# A minibinder against a DUF1877 family protein

The binder covers a mixed surface on its target, a DUF1877 family protein from Thiotrichales. Aromatic side chains from a helix form a nonpolar patch with neighbouring strands, bordered by the target's N terminus and by acidic loops. All structures and binding outcomes described here are computational predictions, and none has been measured.

Target sequence: MSLGGDFYALSDQQLEDLLDGALGLAFLYNELDERPRECYSGAEQAWYELTQILGSAMSDYSEQTDAIPEMSQYTWANDVPRLAAELAQMDEADIESRYNSDEMETDLATLKGYIQAVVSFYQRAAQKGDAVLFRVT

Starting binder sequence: SFTAEELALIERMPSWDARIYRLFVRFLEEVEAMLAAGGLGEEERREAEEEAGWLRRQIANQEKKYNQ

A model of the two together, with the target as the first chain:
């Protein structure tokens, strides 16, 4: 019943096939052995607050779609290295300045942990030459 | 369905924020309908009430941000 967010690393061809409907969502679930460890597990409301802290870099390098429900954004493999580098430049002062204690309900230490996991995830995706899909379910 | 006020607000938002807002409003309606229909177990009802509360707070935050 609650919304969550997940990050997936996949080839450009796999992403194209998801967008076109040639691959179903079972593909994401059936590849769980390797990809779930790299996937941000945002079954909690932290996914929204996480994306607020990651900021405009996400939208600057990503396309949006409803073709992969409930809503998704994705970054083609060619753009992933630039996004990964930009996210890696965000230091603790940047994170702290973006944390809004009045509106954010997840504590800062927990959000820092999610941020570190996502930054590391993007770096690995860049090294593998993968695209990244962020999916809200 | 969205009210005229909600539609006007959506037009003032960046594209991704508008998608999130529409999703939150739609999902809140679904959660509230489930609560109103009854038939949820006690734990499911509690989880649904917590989700509805969170959604209401996020919607209110977005409306405050873009209604200035």
């Amino acid at each position: 019943m609650s919304l969550g967010g997940d990050f997936y690393a996949l080839s450009d061809q796999q992403l194209e096939d998801l967008l076109d409907g040639a691959l179903g969502l079972a593909f994401l679930y059936n590849e769980l052995d390797e990809r779930p460890r790299e996937c941000y597990s945002g079954a909690e409301q932290a996914w929204y607050e996480l994306t607020q802290i990651l900021g405009s870099a996400m939208s600057d390098y990503s396309e949006q779609t409803d073709a992969i429900p409930e809503m998704s954004q994705y970054t083609w493999a060619n753009d992933v290295p630039r996004l990964a580098a930009e996210l890696a430049q965000m230091d603790e002062a940047d994170i702290e300045s973006r944390y809004n204690s009045d509106e954010m309900e997840t504590d800062l230490a927990t959000l820092k942990g999610y941020i570190q996991a996502v930054v590391s995830f993007y770096q690995r995706a860049a090294q593998k030459g993968d695209a990244v899909l962020f999916r809200v379910t | 369905s969205f009210t005229a006020e909600e539609l006007a607000l959506i037009e003032r938002m960046p594209s991704w924020d508008a998608r999130i807002y529409r999703l939150f409003v739609r999902f809140l309606e679904e959660v509230e309908a489930m609560l109103a229909a009854g038939g949820l177990g006690e734990e499911e009802r509690r989880e649904a009430e917590e989700e509805a509360g969170w959604l209401r707070r996020q919607i209110a935050n977005q409306e405050k941000k873009y209604n200035q």

The 68-residue binder meets this surface with its second and third helices. Helix 2 lies across the target's strands and reaches its N terminus, while helix 3 runs past target Tyr48 to the loop bearing Glu103 and Glu105. Each step makes one or two replacements in the baseline, the best binder design up to that point.

## The Gln64 strand and the Glu103 loop

Step 1 puts leucine in place of Ser15, and the modelled interface deteriorates. This helix 2 serine forms a hydrogen bond with target Gln64, whereas leucine has no hydroxyl and finds no lasting partner. Binder Arg19 also loses its hydrogen bond to Gln64, suggesting that the small polar residue supports a local network.

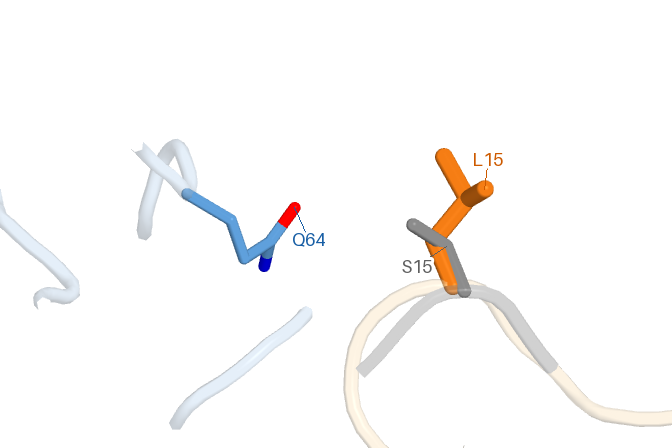
Leucine in place of Ser15 beside target Gln64, with the old side chain gray, the new one orange and the target's residues blue. Only one of the repeated predictions is pictured each time, with dashes for its possible hydrogen bonds; only those that persist from model to model count as bonds in the text.

With arginine in place of Lys65, step 2 gives a better predicted binder and a new baseline. The lysine, on helix 3, has no consistent contact with the target, but arginine forms a salt bridge with target Glu103. Both are positive, so the gain in this setting probably reflects arginine's longer reach and broader charged group.

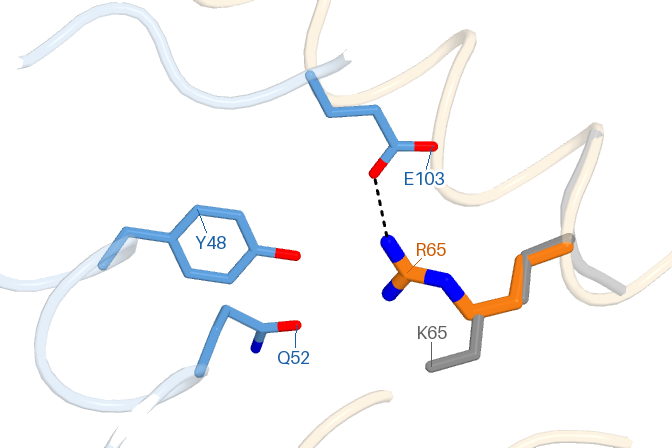
Arginine in place of Lys65, with target Tyr48, Gln52 and Glu103.

Step 3, arginine in place of Asn61, is expected to yield a weaker binder. The helix 3 asparagine rests against target Glu103. Arginine keeps that contact and adds a hydrogen bond to the same residue's backbone, while binder Leu23 loses contact with target Glu70. Accommodating the longer side chain may shift the binder, and Asn61 stays.

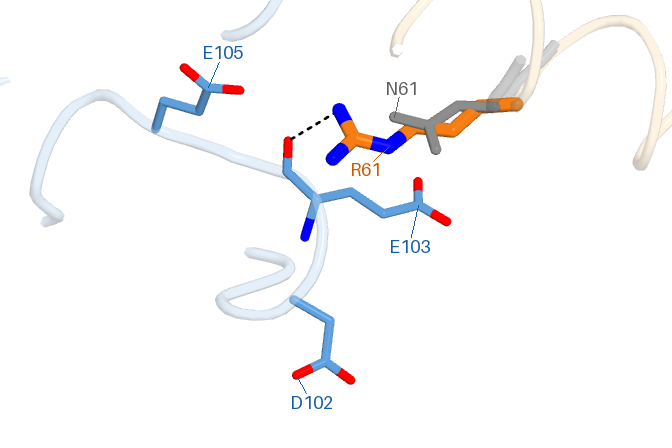
Arginine in place of Asn61, with target Asp102, Glu103 and Glu105.

Leucine in place of Trp16 makes step 4 a far poorer predicted binder. From helix 2, the tryptophan spreads over target Gln64, Met71, Ser72, Gln73 and Phe134, of which leucine reaches only Gln64. Binder Leu23 also parts from target Glu70 and Met71, although binder Arg19 gains a hydrogen bond to the backbone of target Thr65. The site appears to need a broad ring.

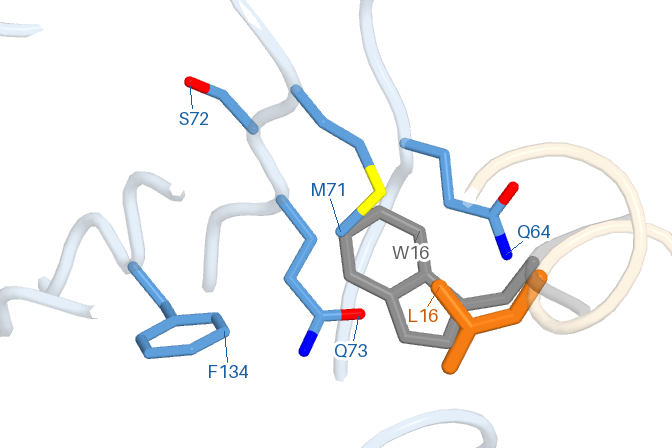
Leucine in place of Trp16, with target Gln64, Met71, Ser72, Gln73 and Phe134.

## The target's N terminus and Tyr48

Step 5 combines tryptophan in place of Phe27 with valine in place of Leu40, and the modelled interface deteriorates sharply. In the baseline, Phe27 on helix 2 covers target Met1, Ser2 and Leu3, while Leu40 sits in a binder loop without a stable target contact. The variant cannot be placed reliably on the target. Crowding by the larger ring is plausible, but the two replacements are not separated.

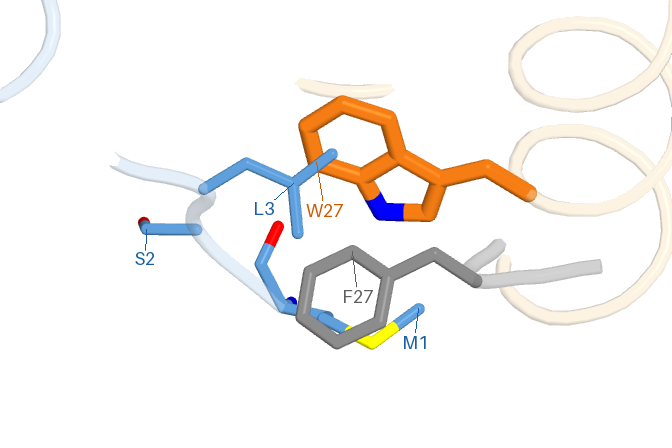
Tryptophan in place of Phe27, with target Met1, Ser2 and Leu3.

In step 6, glutamate in place of Gln62 gives a poorer predicted binder. The helix 3 glutamine only grazes target Tyr48, and glutamate forms a hydrogen bond with it, so the contacts do not explain the result. One possible cost is the added negative charge near an acidic surface.

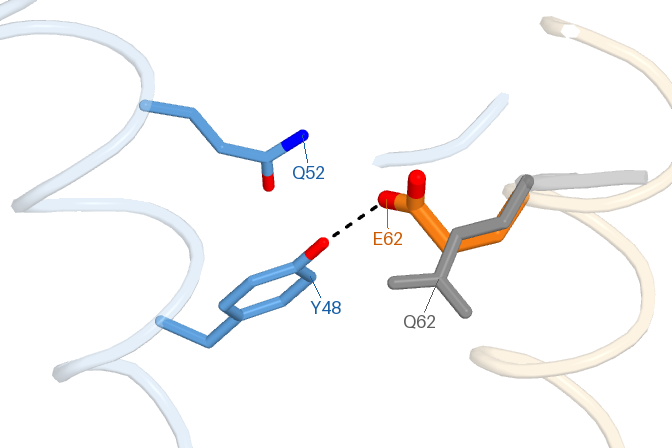
Glutamate in place of Gln62, with target Tyr48 and Gln52.

A much weaker binder is expected from step 7, glutamate in place of Gln58. The glutamine, one helical turn from position 62, lies against target Tyr48; with glutamate, the binding arrangement becomes uncertain. Since the two side chains are almost the same shape, repulsion from target Glu103 and Glu105 is a reasonable inference.

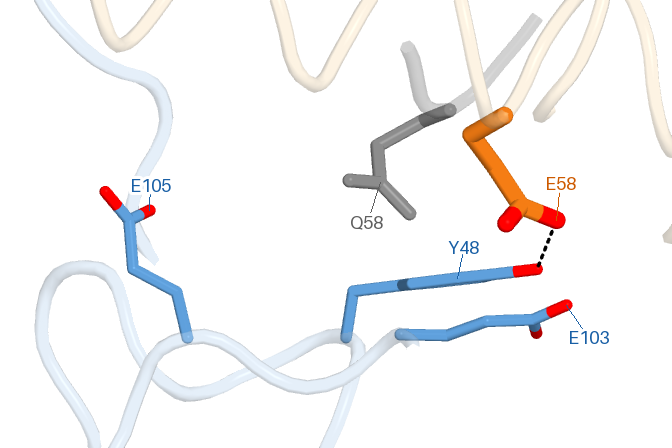
Glutamate in place of Gln58, with target Tyr48, Glu103 and Glu105.

Step 8 introduces serine in place of Asn61, and the design is a far poorer predicted binder. Asparagine leans on target Glu103, but the serine variant has no dependable modelled position from which to read contacts. Serine may be too short to support the target loop as the amide does.

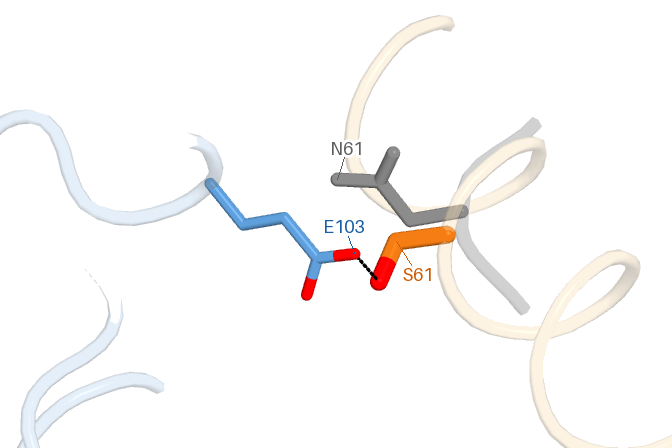
Serine in place of Asn61, beside target Glu103.

Step 9 pairs arginine in place of Phe27 with methionine in place of Gln58, and the modelled interface improves. Arginine retains contact with target Leu3 and donates a hydrogen bond to the backbone of target Met1, a combination suited to an exposed chain end. Methionine lies against target Tyr48 as glutamine does, but offers the ring a less polar surface. Binder Arg65 also gains a hydrogen bond to target Gln52. Both replacements enter the baseline, and neither can be credited alone.

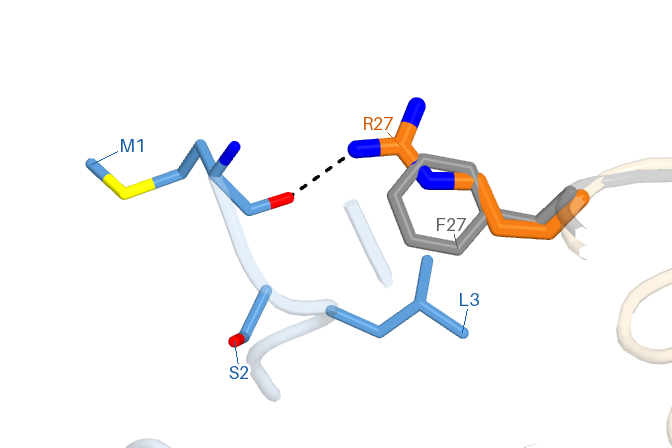
Arginine in place of Phe27, with target Met1, Ser2 and Leu3.

With phenylalanine in place of Leu55 and arginine in place of Met58, the step 10 design is expected to be a much weaker binder. On helix 3, phenylalanine turns a marginal contact with target Leu3 into a firm one. Arginine stays against target Tyr48 and adds a hydrogen bond to the target's Glu103 backbone and a salt bridge with its Glu105. These gains leave the outcome unexplained, although binder Trp54 loses contact with Tyr48, which may signal crowding.

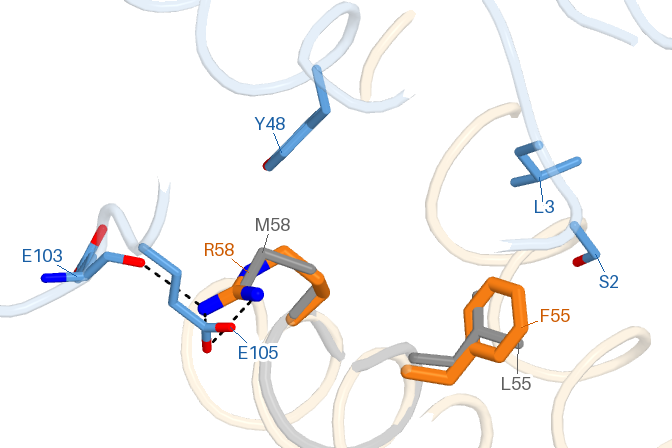
Arginine in place of Met58 and phenylalanine in place of Leu55, with target Ser2, Leu3, Tyr48, Glu103 and Glu105.

## The acidic rim and the adjoining aromatic patch

Step 11 puts lysine in place of Asn61, and the modelled interface deteriorates greatly. Lysine keeps the contact with target Glu103, bonds to its backbone and forms a salt bridge with target Glu49. Meanwhile, binder Arg65 loses its salt bridge to Glu103. A long positive side chain here may compete with the arginine one turn away.

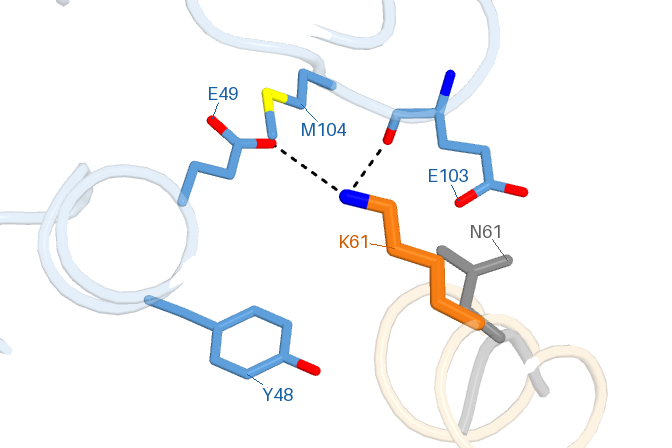
Lysine in place of Asn61, with target Tyr48, Glu49, Glu103 and Met104.

Glutamine in place of Glu51, together with leucine in place of Arg57, makes step 12 a far poorer predicted binder. Both sites are on helix 3, and position 51 touches target Ser2 with either side chain. Leucine remains against target Glu105 but cannot reproduce arginine's salt bridge to it. That loss is the likeliest cause, though this step does not isolate it.

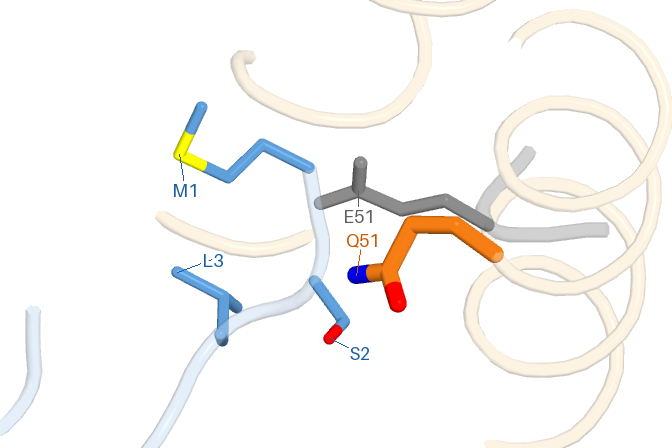
Glutamine in place of Glu51, with target Met1, Ser2 and Leu3.

Step 13 carries serine in place of Phe24 and tryptophan in place of Arg27, and a much weaker binder is expected. Baseline Phe24, on helix 2, nestles among target Leu3, Trp47 and Tyr48, while Arg27 holds the target's N terminus. No trustworthy arrangement emerges for the variant. Serine removes a large nonpolar surface, but Trp27 also features in the step 5 decline, so either could be responsible.

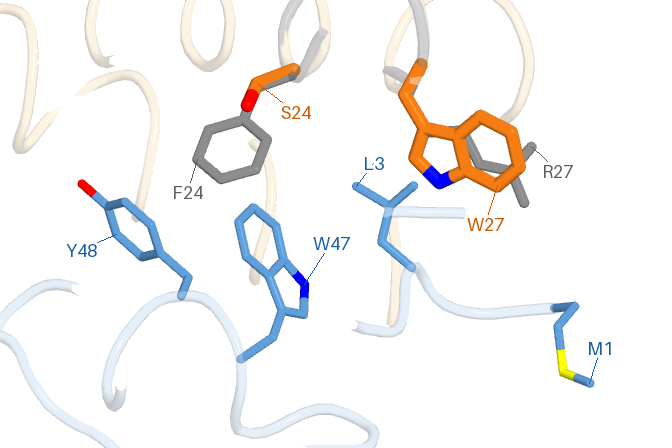
Tryptophan in place of Arg27 and serine in place of Phe24, superimposed on the earlier design's pose, with target Met1, Leu3, Trp47 and Tyr48.

In step 14, isoleucine in place of Arg57 causes the modelled interface to deteriorate severely. Arginine lies along target Glu105 and pairs with its charge, whereas isoleucine only brushes that residue and target Glu103. The salt bridge from binder Arg26 to target Glu70 also disappears. This single replacement supports the inference from step 12 that a nonpolar residue at 57 serves the acidic loop poorly.

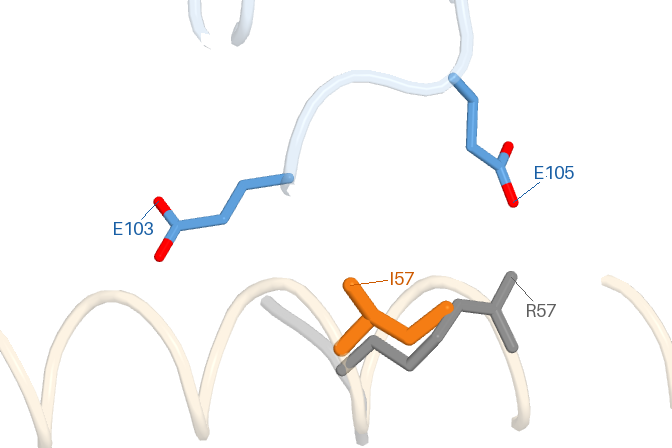
Isoleucine in place of Arg57, with target Glu103 and Glu105.

Step 15, glutamate in place of Met58, produces a far poorer predicted binder. Glutamate preserves contact with target Tyr48 and adds a hydrogen bond to it, but brings a negative charge close to target Glu103. Contacts at the target's N terminus rearrange, and binder Arg26 again loses its salt bridge. As in step 7, charge repulsion is the probable cost.

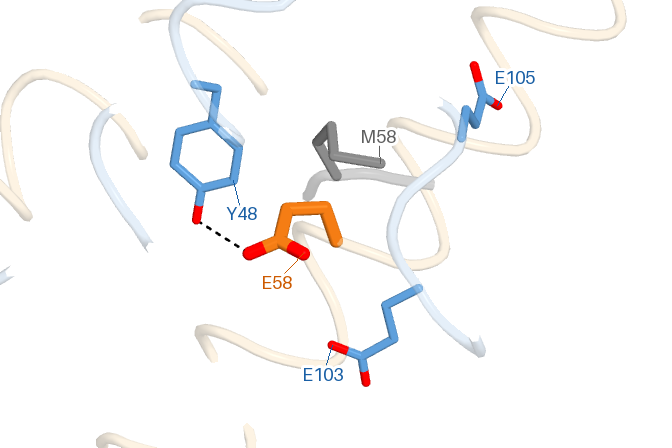
Glutamate in place of Met58, with target Tyr48, Glu103 and Glu105.

## The Tyr48 helix and the Met71 strand

With alanine in place of Ile20, the step 16 design is expected to be a stronger binder and becomes the baseline. The helix 2 isoleucine contacts target Trp47, Tyr48 and Met71, and alanine keeps Tyr48 and Met71. Binder Trp16 now meets target Thr51 and forms a hydrogen bond with it, while binder Asp17 bonds to target Tyr48. The smaller side chain may let the helix settle closer, outweighing lost packing between binder Arg19 and target Thr65 and between binder Trp54 and target Tyr48.

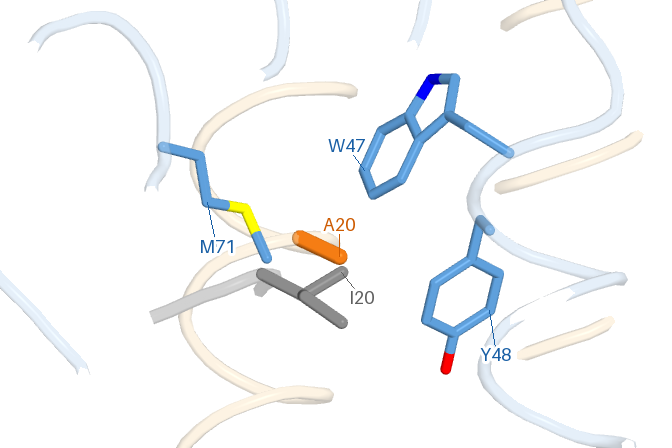
Alanine in place of Ile20, with target Trp47, Tyr48 and Met71.

Step 17 uses proline in place of Ala20 and glutamine in place of Met58, and the modelled interface deteriorates. Proline touches the same residues as alanine, but binder Trp16 loses its hold on target Thr51 and Met71. Methionine at 58 now rests on target Glu49 and Glu105, whereas glutamine makes only glancing contacts. Helix distortion by proline, looser packing at 58, or both could account for the result.

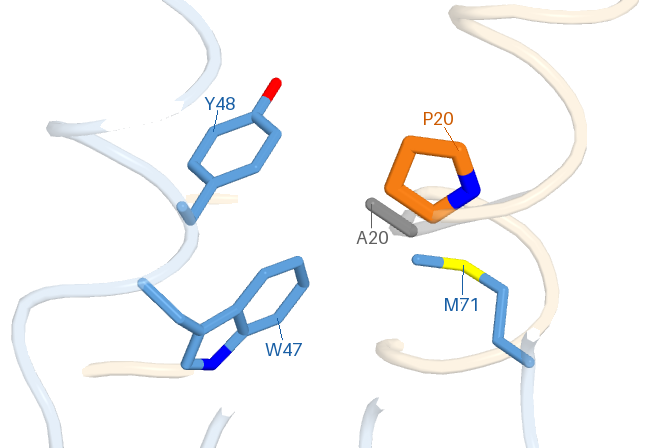
Proline in place of Ala20, with target Trp47, Tyr48 and Met71.

Lysine in place of Arg65, in step 18, leaves the modelled interface essentially unchanged. Either side chain forms a hydrogen bond with target Gln52 and lies against target Glu103. The advantage of arginine in step 2 therefore seems to depend on the surrounding interface. The baseline keeps Arg65.

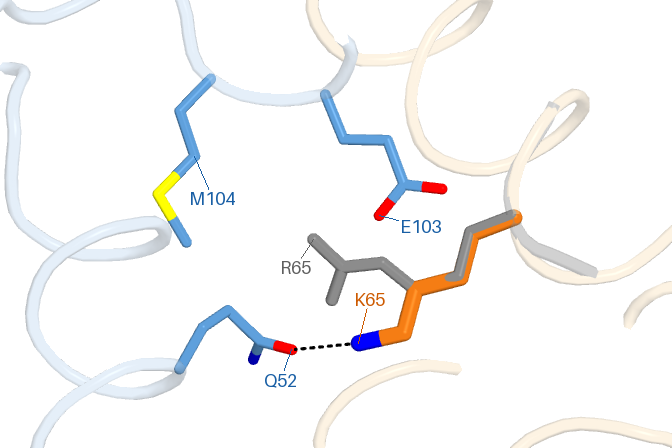
Lysine in place of Arg65, with target Gln52, Glu103 and Met104.

Step 19 puts tyrosine in place of Trp16 and gives a poorer predicted binder. Tyrosine still covers target Thr51, Gln64, Met71 and Gln73, and it bonds to the Met71 backbone. It gives up target Ser72 and Phe134 and the hydrogen bond to Thr51. The smaller ring appears to fill the site only partly, and Trp16 stays.

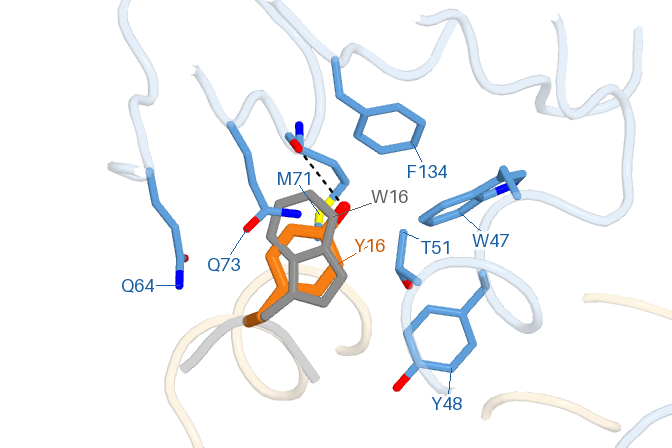
Tyrosine in place of Trp16, with target residues including Thr51, Gln64, Met71, Gln73 and Phe134.

## The whole interface

The best design overall is that of step 16, a far better predicted binder than the starting design, with a confidently modelled interface. It carries alanine in place of Ile20, arginine in place of Phe27, methionine in place of Gln58 and arginine in place of Lys65.

Final binder sequence: SFTAEELALIERMPSWDARAYRLFVRRLEEVEAMLAAGGLGEEERREAEEEAGWLRRMIANQEKRYNQ

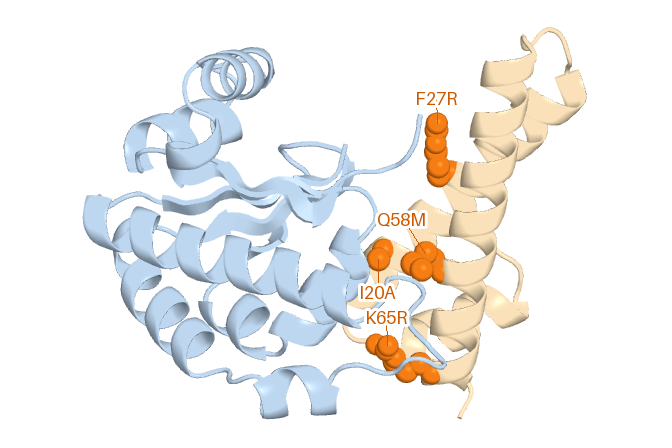
The final complex, with the target pale blue, the binder pale orange and the side chains that differ from the start as orange spheres.

On binder helix 2, the predictions favor tryptophan at 16 to span the target's strands, serine at 15 to bond with target Gln64, and a small alanine at 20 facing target Tyr48 and Met71. Binder Leu23 and Phe24 cover the nonpolar patch, while Arg19 and Arg26 pair with target Asp66 and Glu70. Arginine at 27, by the target's N terminus, is favored jointly with methionine at 58.

On helix 3, they favor side chains that complement the acidic rim: arginine at 57 for target Glu105, a medium-sized neutral asparagine at 61, and arginine or lysine at 65. Positive charge does not help everywhere, since both arginine and lysine fare worse at 61, as does the shorter serine.

The predictions disfavor glutamate at binder positions 58 and 62, nonpolar residues at 15 and 57, and smaller side chains at 16. Tryptophan at 27, serine at 24, proline at 20 and added bulk at 55 and 58 are suspect, though seen only in paired replacements. Across this surface, the favored designs gain contacts while largely preserving those of their neighbours, and a new hydrogen bond or salt bridge alone does not assure a better predicted binder.